Nanobody substitutions against a Prymnesiophyceae glutaredoxin domain

The site on this glutaredoxin domain-containing protein from Prymnesiophyceae poses a problem of mixed chemistry. Aromatic rings, prolines and cysteines lie among polar and charged groups on helices and loops, so a binder has to cover nonpolar surface while compensating any polar group it takes away from water.

The target sequence: MTWALLGLLVGSSHALHVSHVPHRFTPRSTRCGAPLLTASPTNLEETISQTVSKDQVVIWSKSWCPYSAQVKALFDDMSQPWTAIELDERDDGEQLQVALLAMTQQRTVPNVFIAGRHLITKDLCDLRDTPQPARSAKLDKWLLEGPPPPTAM

The starting nanobody (VHH): EVQLQASGGGFVQPGGSLRLSCAASGATSGDYDGGWFRQAPGKEREFVSAIWNLPGVTHYYADSVKGRFTISRDNSKNTVYLQMNSLRAEDTATYYCAWFSRDEGGIEPAYWGQGTQVTVSS

Predicted structure:
């Protein structure tokens, strides 16, 4: 199970930015996203919550990210439909990424939700490394029940 | 501490070529992922290309540069190159190199170089 299967996610179709702008508001309590001092975290967190509840597998991604490509291929190999949000192709992508950090404690992409619940990177990697048929069985359980909540860490 | 030095920018006519270099110093790891972003005046910084040290997945290009730009690296010099051919006016921008940091299943740009200006004009 190697990322050789992921070589097809090539080239962004959009010119989107990684800004050097100091959007580094204090990520713990900051409602990132607006250029104003008082950006509402409710709008971005509500947007994320609504987005992840609409489909069983939602991948917050960047179009150029090889790990995001690996995750898409992993779900394709299990015949599991997925929806990706390409943060680098959105004007609000940095603000969404900060909101995702606040909600999930994960800064990096891919950031994966199954059945509306965040899948921590360790569990995602464990799924990837689980051989069939157990891999599909584990995913089926998560699709019904959600992945287990993260340990306090 | 990793420091990145980008060079090779300049003025060129449409259809011309330039080669950008990004040399890293202070790196302690032999494996790295490097890439290029650009920012035109009044626009947000955008991804151009990256080269990955991953089996089976070596590089990516933004659609706007695919077929014209080639990314490569020389690990013995800790340097990433961007060969830019068939340059167009819309390629005019400040080009920034970046080194990426990885966790087990994710990636982000972590180190940025100073920009080098590329100006394409008749």
């Amino acid at each position: 199970m190697t990322w050789a299967l992921l070589g097809l996610l090539v080239g962004s179709s959009h010119a989107l930015h990684v800004s050097h702008v100091p959007h580094r508001f204090t990520p713990r309590s900051t409602r990132c996203g607006a250029p104003l001092l008082t950006a509402s975290p409710t709008n971005l967190e509500e947007t994320i919550s609504q987005t992840v509840s609409k489909d069983q597998v939602v991948i917050w991604s960047k179009s150029w990210c090889p790990y995001s490509a690996q995750v898409k291929a992993l779900f394709d190999d299990m015949s599991q439909p997925w929806t990706a949000i390409e943060l680098d192709e959105r004007d609000d992508g940095e603000q969404l990424q900060v909101a995702l950090l606040a909600m999930t404690q994960q800064r990096t992409v891919p950031n994966v939700f199954i059945a509306g619940r965040h899948l921590i990177t360790k569990d995602l990697c464990d799924l990837r490394d689980t051989p069939q048929p157990a891999r599909s069985a584990k995913l089926d359980k998560w699709l019904l029940e959600g992945p287990p909540p993260p340990t306090a860490m | 501490e990793v420091q990145l030095q980008a060079s090779g920018g300049g003025f060129v006519q449409p259809g011309g070529s330039l080669r950008l270099s990004c040399a890293a110093s202070g790196a302690t790891s032999g494996d790295y992922d490097g890439g290029w972003f650009r920012q035109a005046p009044g626009k947000e910084r955008e991804f151009v290309s990256a080269i990955w040290n991953l089996p089976g997945v070596t590089h990516y290009y933004a659609d706007s540069v695919k077929g014209r730009f080639t990314i490569s690296r020389d690990n013995s010099k800790n340097t990433v190159y961007l060969q830019m051919n068939s340059l167009r006016a819309e390629d005019t921008a400040t080009y920034y190199c970046a080194w990426f940091s990885r966790d087990e299943g994710g990636i982000e740009p972590a180190y940025w170089g100073q920009g080098t200006q590329v100006t394409v004009s008749s």

All structures and binding outcomes here are predicted by a model, not measured. Numbering runs sequentially along each chain, without an antibody scheme.

At the start, the binder's framework Phe47, CDR2 Trp52, and CDR3 Phe100 and Pro109 gather around target Trp64, while Trp52 and Leu54 cover target Pro66. The rest of the CDR3 interface includes packing on target Tyr67 and Cys125, a backbone hydrogen bond to Val109 and a salt bridge to Lys62.

1. The model suggests that changing CDR3 Arg102 to Trp leaves affinity far lower than before. Arginine both lies against target Tyr67 and hydrogen bonds to it, whereas the mutant cannot be placed reliably. A rigid indole may not fit where a flexible chain does. The starting sequence remains the working design.

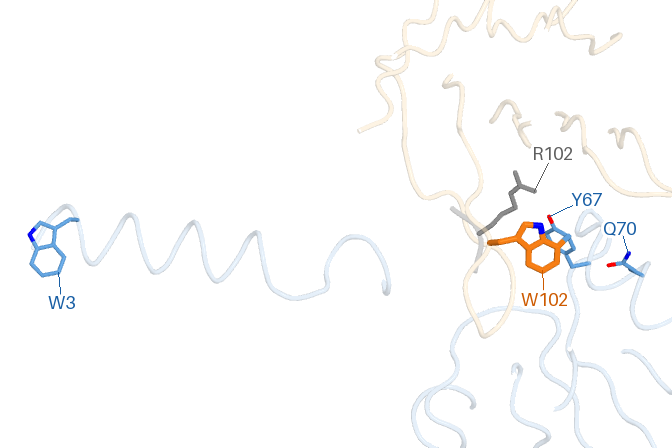
Arg102 to Trp near target Tyr67 and Gln70, with the old side chain gray, the new one orange and target residues blue. The close-ups each come from a single predicted structure, whose polar contacts are dashed; a bond that most other predictions lack is treated as absent in the text.

2. Ile107 to Gly, modelled in CDR3 of the working design, seems very unfavorable to binding. Isoleucine rests on target Cys65 and Tyr67 while its backbone pairs with Val109. No convincing complex emerges with glycine, probably because it removes that packing and loosens the loop.

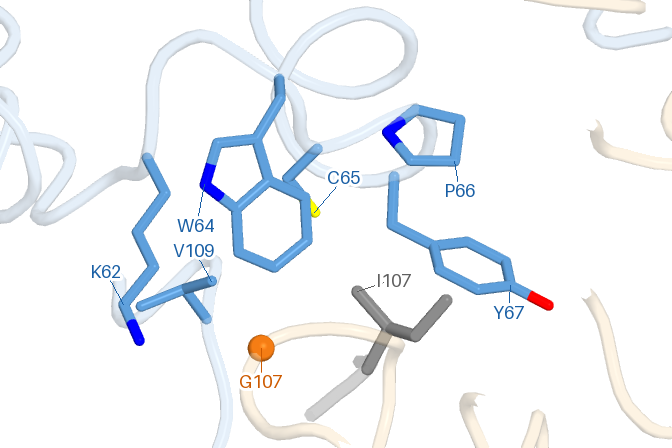
Ile107 to Gly, laid onto the earlier pose, with target Cys65, Tyr67 and Val109.

3. In simulations of the complex, the Leu54 to Ile mutant is predicted to bind more favorably than the working design. Leucine at this CDR2 position meets only target Pro66, and isoleucine reaches Tyr67 as well. Branching nearer the backbone may suit these adjacent rings, though the pose also shifts, so the gain need not be local. Ile54 is carried forward.

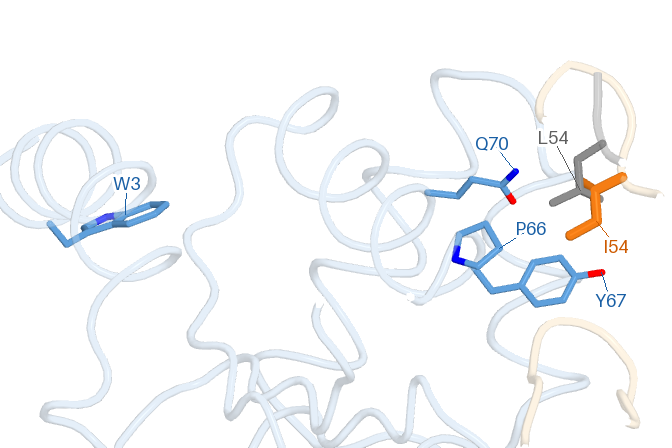
Leu54 to Ile beside target Pro66, Tyr67 and Gln70.

4. For CDR3 Glu108 to Thr, the computed outcome is negative for binding. Threonine keeps the packing against the target's own Thr108, but gives up the salt bridge to target Lys62 and the hydrogen bond to Gln97. A short, neutral side chain presumably cannot replace the carboxylate, and Glu108 stays.

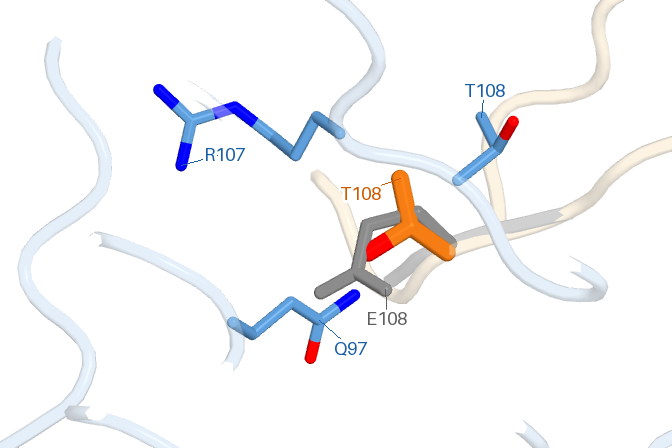
Glu108 to Thr, the old binder laid onto the new pose, with target Gln97, Arg107 and Thr108.

5. Changing Ile54 to Tyr leaves predicted affinity much lower than before. Isoleucine sits against target Pro66 and Tyr67, but tyrosine yields no trustworthy pose. Since both leucine and isoleucine are accommodated, the long phenolic side chain is plausibly too large.

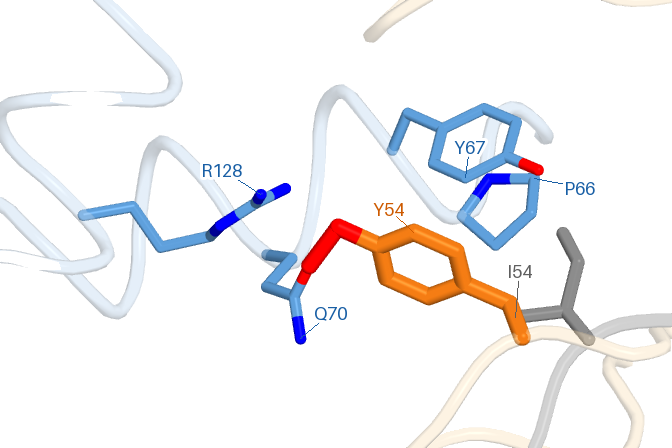
Ile54 to Tyr with target Pro66, Tyr67, Gln70 and Arg128.

6. Arg102 to Lys with Glu104 to Gly, placed in the working design, appears favorable to binding in the model. Lysine still leans on target Tyr67, without arginine's hydrogen bond. Glycine trades glutamate's packing on target Cys125 for glancing contact with Tyr67, Cys125 and Arg128. These thinner contacts do not explain the gain, and neither CDR3 substitution can be credited alone. Both are kept.

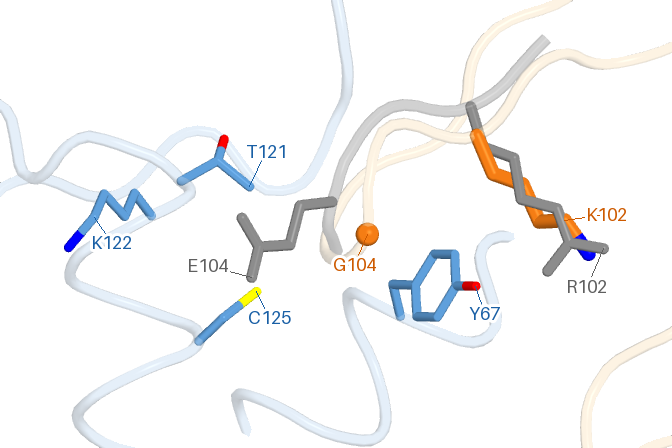
Arg102 to Lys and Glu104 to Gly near target Tyr67, Thr121 and Cys125.

7. In simulation, the Ile107 to Leu mutant is predicted to bind about as favorably as the working design. Leucine preserves isoleucine's contacts, including the backbone bond to target Val109, and adds Trp64 and Pro66. The binder's Gly104 backbone also picks up a hydrogen bond to target Arg128. The extra contacts bring no evident benefit, so Ile107 stays.

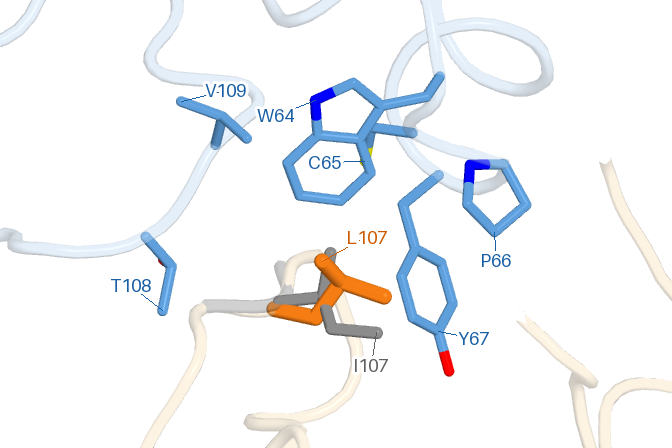
Ile107 to Leu among target Trp64, Cys65, Pro66, Tyr67 and Val109.

8. Computed against the working design, CDR3 Asp103 to Ser comes out negative for binding. Aspartate packs against target Thr108 and hydrogen bonds to it, while serine merely grazes Thr121. Binder Glu108 also switches its salt bridge from target Lys62 to Arg107, so the cost may be spread along the loop.

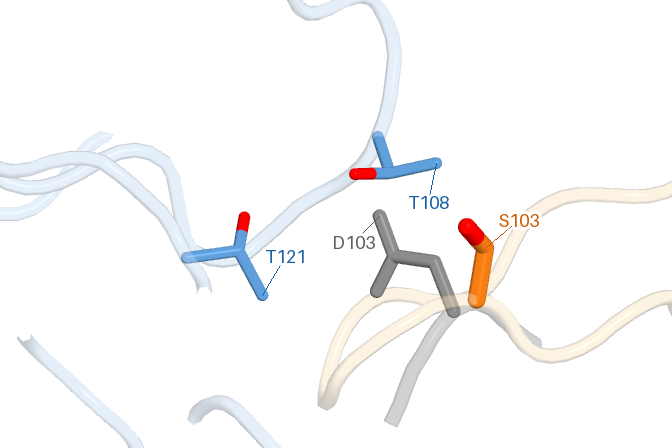
Asp103 to Ser with target Thr108 and Thr121.

9. The model indicates that Asp103 to Ala lowers affinity. Alanine loses the hold on target Thr108 and finds no lasting partner. Binder Glu108 gains a salt bridge to target Arg107 but comes away from Thr108. Taken with serine, this suggests that aspartate helps position this stretch of CDR3, and it is retained.

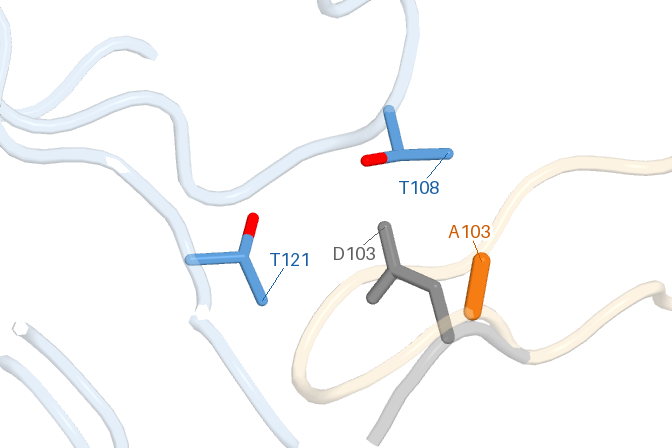
Asp103 to Ala with target Thr108 and Thr121.

10. Gly105 to Met with Gly106 to Phe, modelled in the working design, seems strongly unfavorable to binding. Both CDR3 glycines only skim the surface. Methionine now lies on target Tyr67, Leu124, Cys125 and Arg128, and phenylalanine on Thr108, Val109, Pro110 and Thr121. However, binder Ile107 loses its backbone bond to target Val109 and its packing on Cys65, and binder Asp103 loses its hydrogen bond. The added bulk may lever the loop out of register.

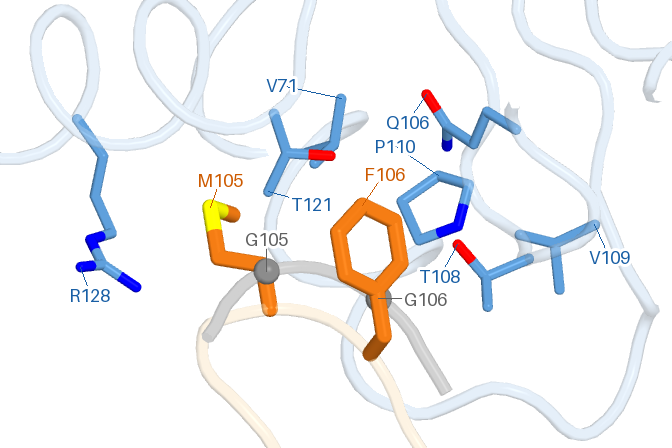
Gly105 to Met and Gly106 to Phe near target Thr108, Val109, Pro110, Thr121 and Arg128.

11. In the simulated complex, the Gly105 to Leu mutant is predicted to bind more favorably than the working design. Leucine settles against target Tyr67, Leu124, Cys125 and Arg128, probably burying helical surface that glycine leaves open. Binder Asp103 again loses its hydrogen bond to target Thr108, so that bond is dispensable here, but the backbone pairing with Val109 survives. This casts suspicion on Phe106 in the previous mutant, although Met105 is not tested alone. Leu105 joins the working design.

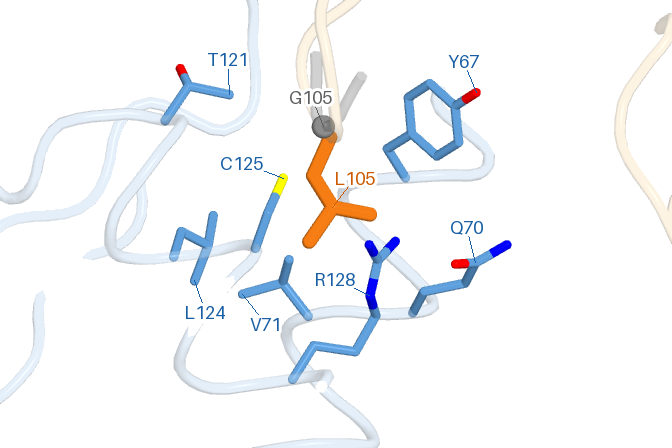
Gly105 to Leu with target Tyr67, Leu124, Cys125 and Arg128.

12. For Gly106 to Ile with Ile107 to Leu, the computed outcome is sharply negative for binding. Gly106 lies lightly against target Tyr67, Thr108, Val109 and Thr121, and the mutant offers no dependable structure to compare. Leu107 alone is neutral in an earlier background, which makes crowding at 106 the likelier cause.

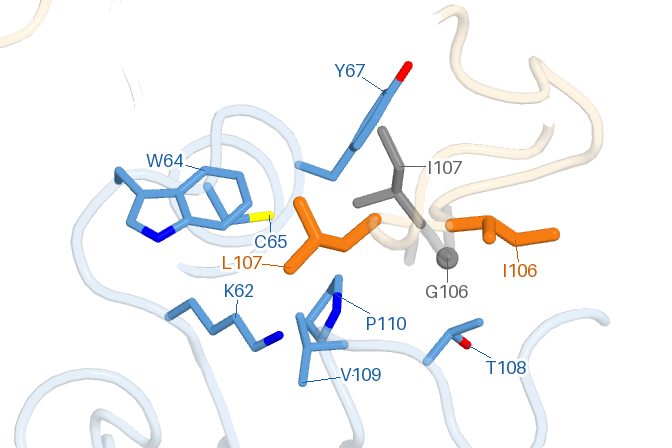
Gly106 to Ile and Ile107 to Leu near target Tyr67, Thr108, Val109 and Pro110.

13. The model suggests that Phe100 to Ala with Gly106 to Asn leaves affinity far lower. The binder's placement becomes uncertain. One substitution removes a ring that covers target Trp64, and the other adds a side chain where glycine skims target Thr108 and Val109. Either or both could be responsible.

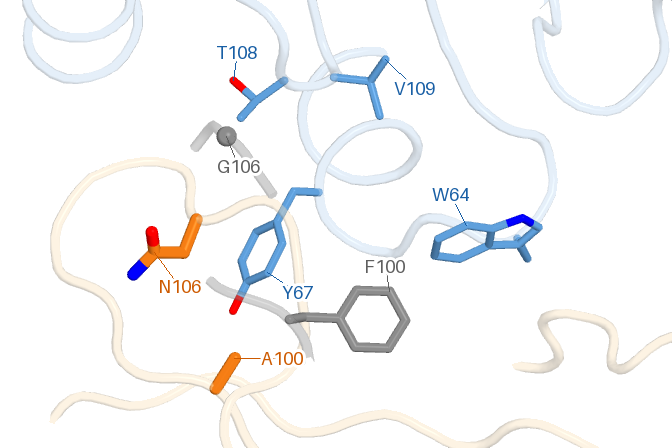
Phe100 to Ala and Gly106 to Asn with target Trp64, Tyr67, Thr108 and Val109.

14. Placed in the working design, Ile107 to Phe is predicted to be very unfavorable to binding. The mutant keeps isoleucine's contact with target Tyr67 and the Val109 backbone bond, and adds Trp64, Cys65 and Pro66. Binder Glu108 stops packing on target Arg107, but that hardly explains so large a loss. Leucine reaches the same partners without penalty, so the larger ring may introduce strain.

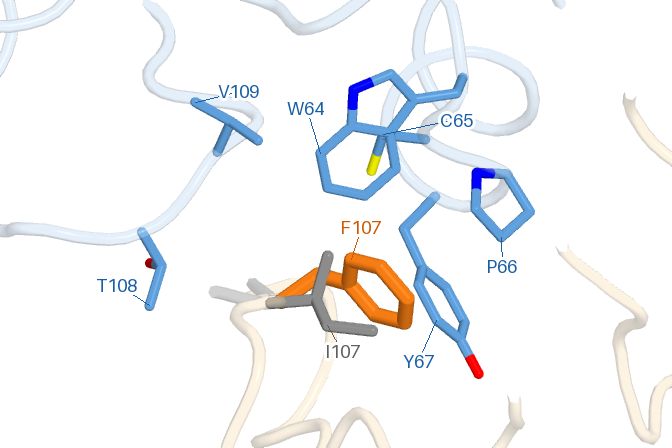
Ile107 to Phe among target Trp64, Cys65, Pro66, Tyr67 and Val109.

15. From the simulations, the Glu108 to Gly mutant is expected to bind far less favorably than the working design. Glutamate's links to target Lys62, Gln97, Arg107 and Thr108 give way to a faint touch on Tyr67. The whole binder moves: its Trp52 leaves target Trp64 and Pro66 for Ala69, and its Ile54 leaves Pro66. Glutamate therefore seems to help set the binder's orientation.

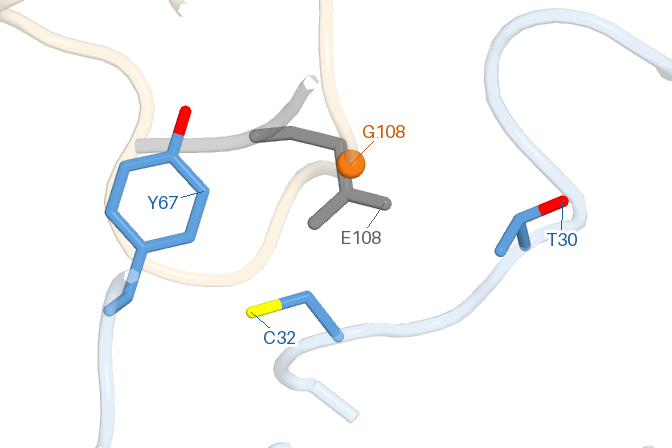
Glu108 to Gly, the old binder laid onto the new pose, with target Thr30, Cys32 and Tyr67.

16. Computed against the working design, Gly104 to Ile is negative for binding. Glycine brushes target Tyr67, Thr121 and Cys125, whereas isoleucine presses on Cys125, as the original glutamate does. That contact does not account for the loss. The loop may prefer a backbone conformation that glycine adopts more easily.

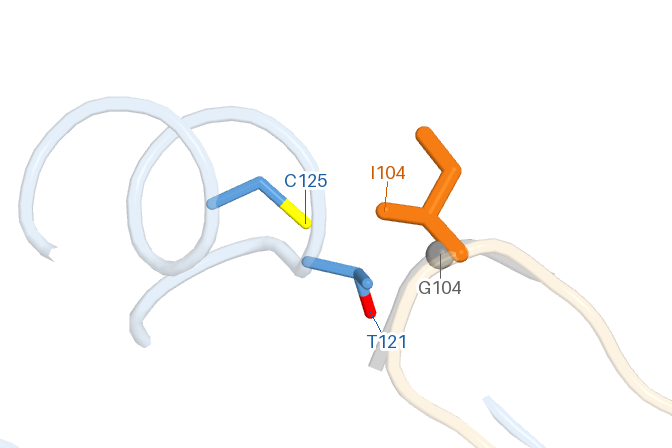
Gly104 to Ile beside target Thr121 and Cys125.

17. According to the model, Gly106 to Ser leaves affinity lower than before. Serine turns glycine's slight contact with target Thr108 into packing and a hydrogen bond, and binder Leu105 reaches target Val71. Even this small, partnered side chain carries a cost, which suggests that position 106 needs glycine's size or backbone freedom.

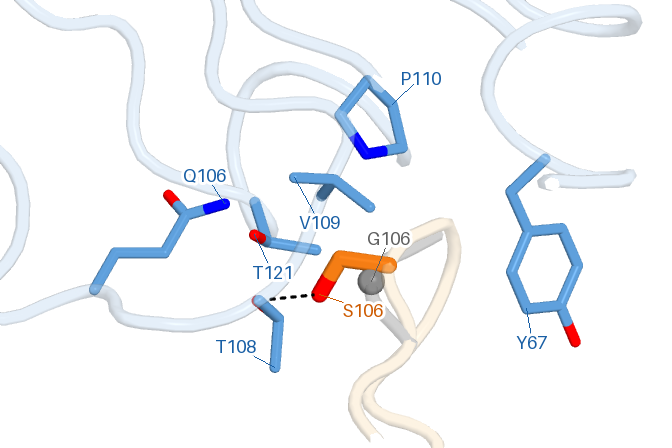
Gly106 to Ser with target Tyr67, Thr108, Val109 and Thr121.

18. Val57 to Ile in CDR2 with Leu105 to His, modelled in the working design, seems unfavorable to binding. Isoleucine firms up valine's marginal contact with target Pro66 and Gln70. Histidine keeps leucine's partners and hydrogen bonds to target Gln70, and binder Asp103 regains its bond to target Thr108. Burying a polar imidazole might cost more than these bonds repay, but the substitutions cannot be separated. Neither is kept.

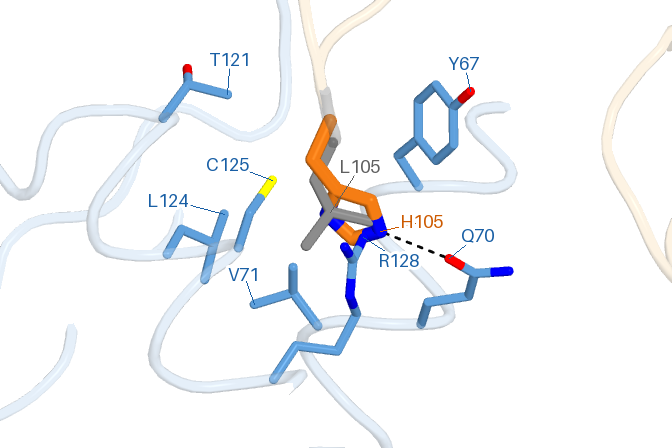
Leu105 to His with target Tyr67, Gln70, Leu124, Cys125 and Arg128.

The best design overall is mutant 11, which carries Leu54 to Ile, Arg102 to Lys, Glu104 to Gly and Gly105 to Leu. It is predicted to bind far better than the start, and its interface is modelled with confidence.

Its sequence: EVQLQASGGGFVQPGGSLRLSCAASGATSGDYDGGWFRQAPGKEREFVSAIWNIPGVTHYYADSVKGRFTISRDNSKNTVYLQMNSLRAEDTATYYCAWFSKDGLGIEPAYWGQGTQVTVSS

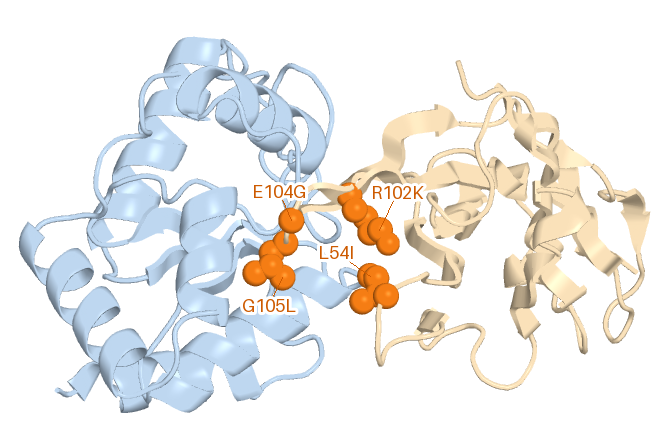
The whole final complex, target pale blue and binder pale orange, with side chains that differ from the start as orange spheres.

The predictions favor a binder that surrounds target Trp64 with rings, here Phe37, Phe47, Trp52, Tyr60, Phe100 and Pro109, although none is varied alone. Around target Tyr67 they favor medium-sized aliphatic side chains: isoleucine at binder position 54, leucine at 105, and isoleucine or leucine at 107, with its backbone paired to target Val109. A flexible lysine serves at 102, supported only in combination with Gly104. On the polar side, they favor binder Glu108 reaching target Lys62 and Gln97, and aspartate over serine or alanine at 103, though that comparison predates Leu105. The like-charge approach of binder Glu44 to target Asp91 remains untested.

The predictions argue against large aromatics at binder positions 54, 102 and 107, against stripping the side chain from 107 or shortening 108, and against replacing glycine at 104 or, especially, 106. Added contacts alone are a poor guide here: the favored binder covers nonpolar surface while keeping the CDR3 backbone pairing and salt bridge in place.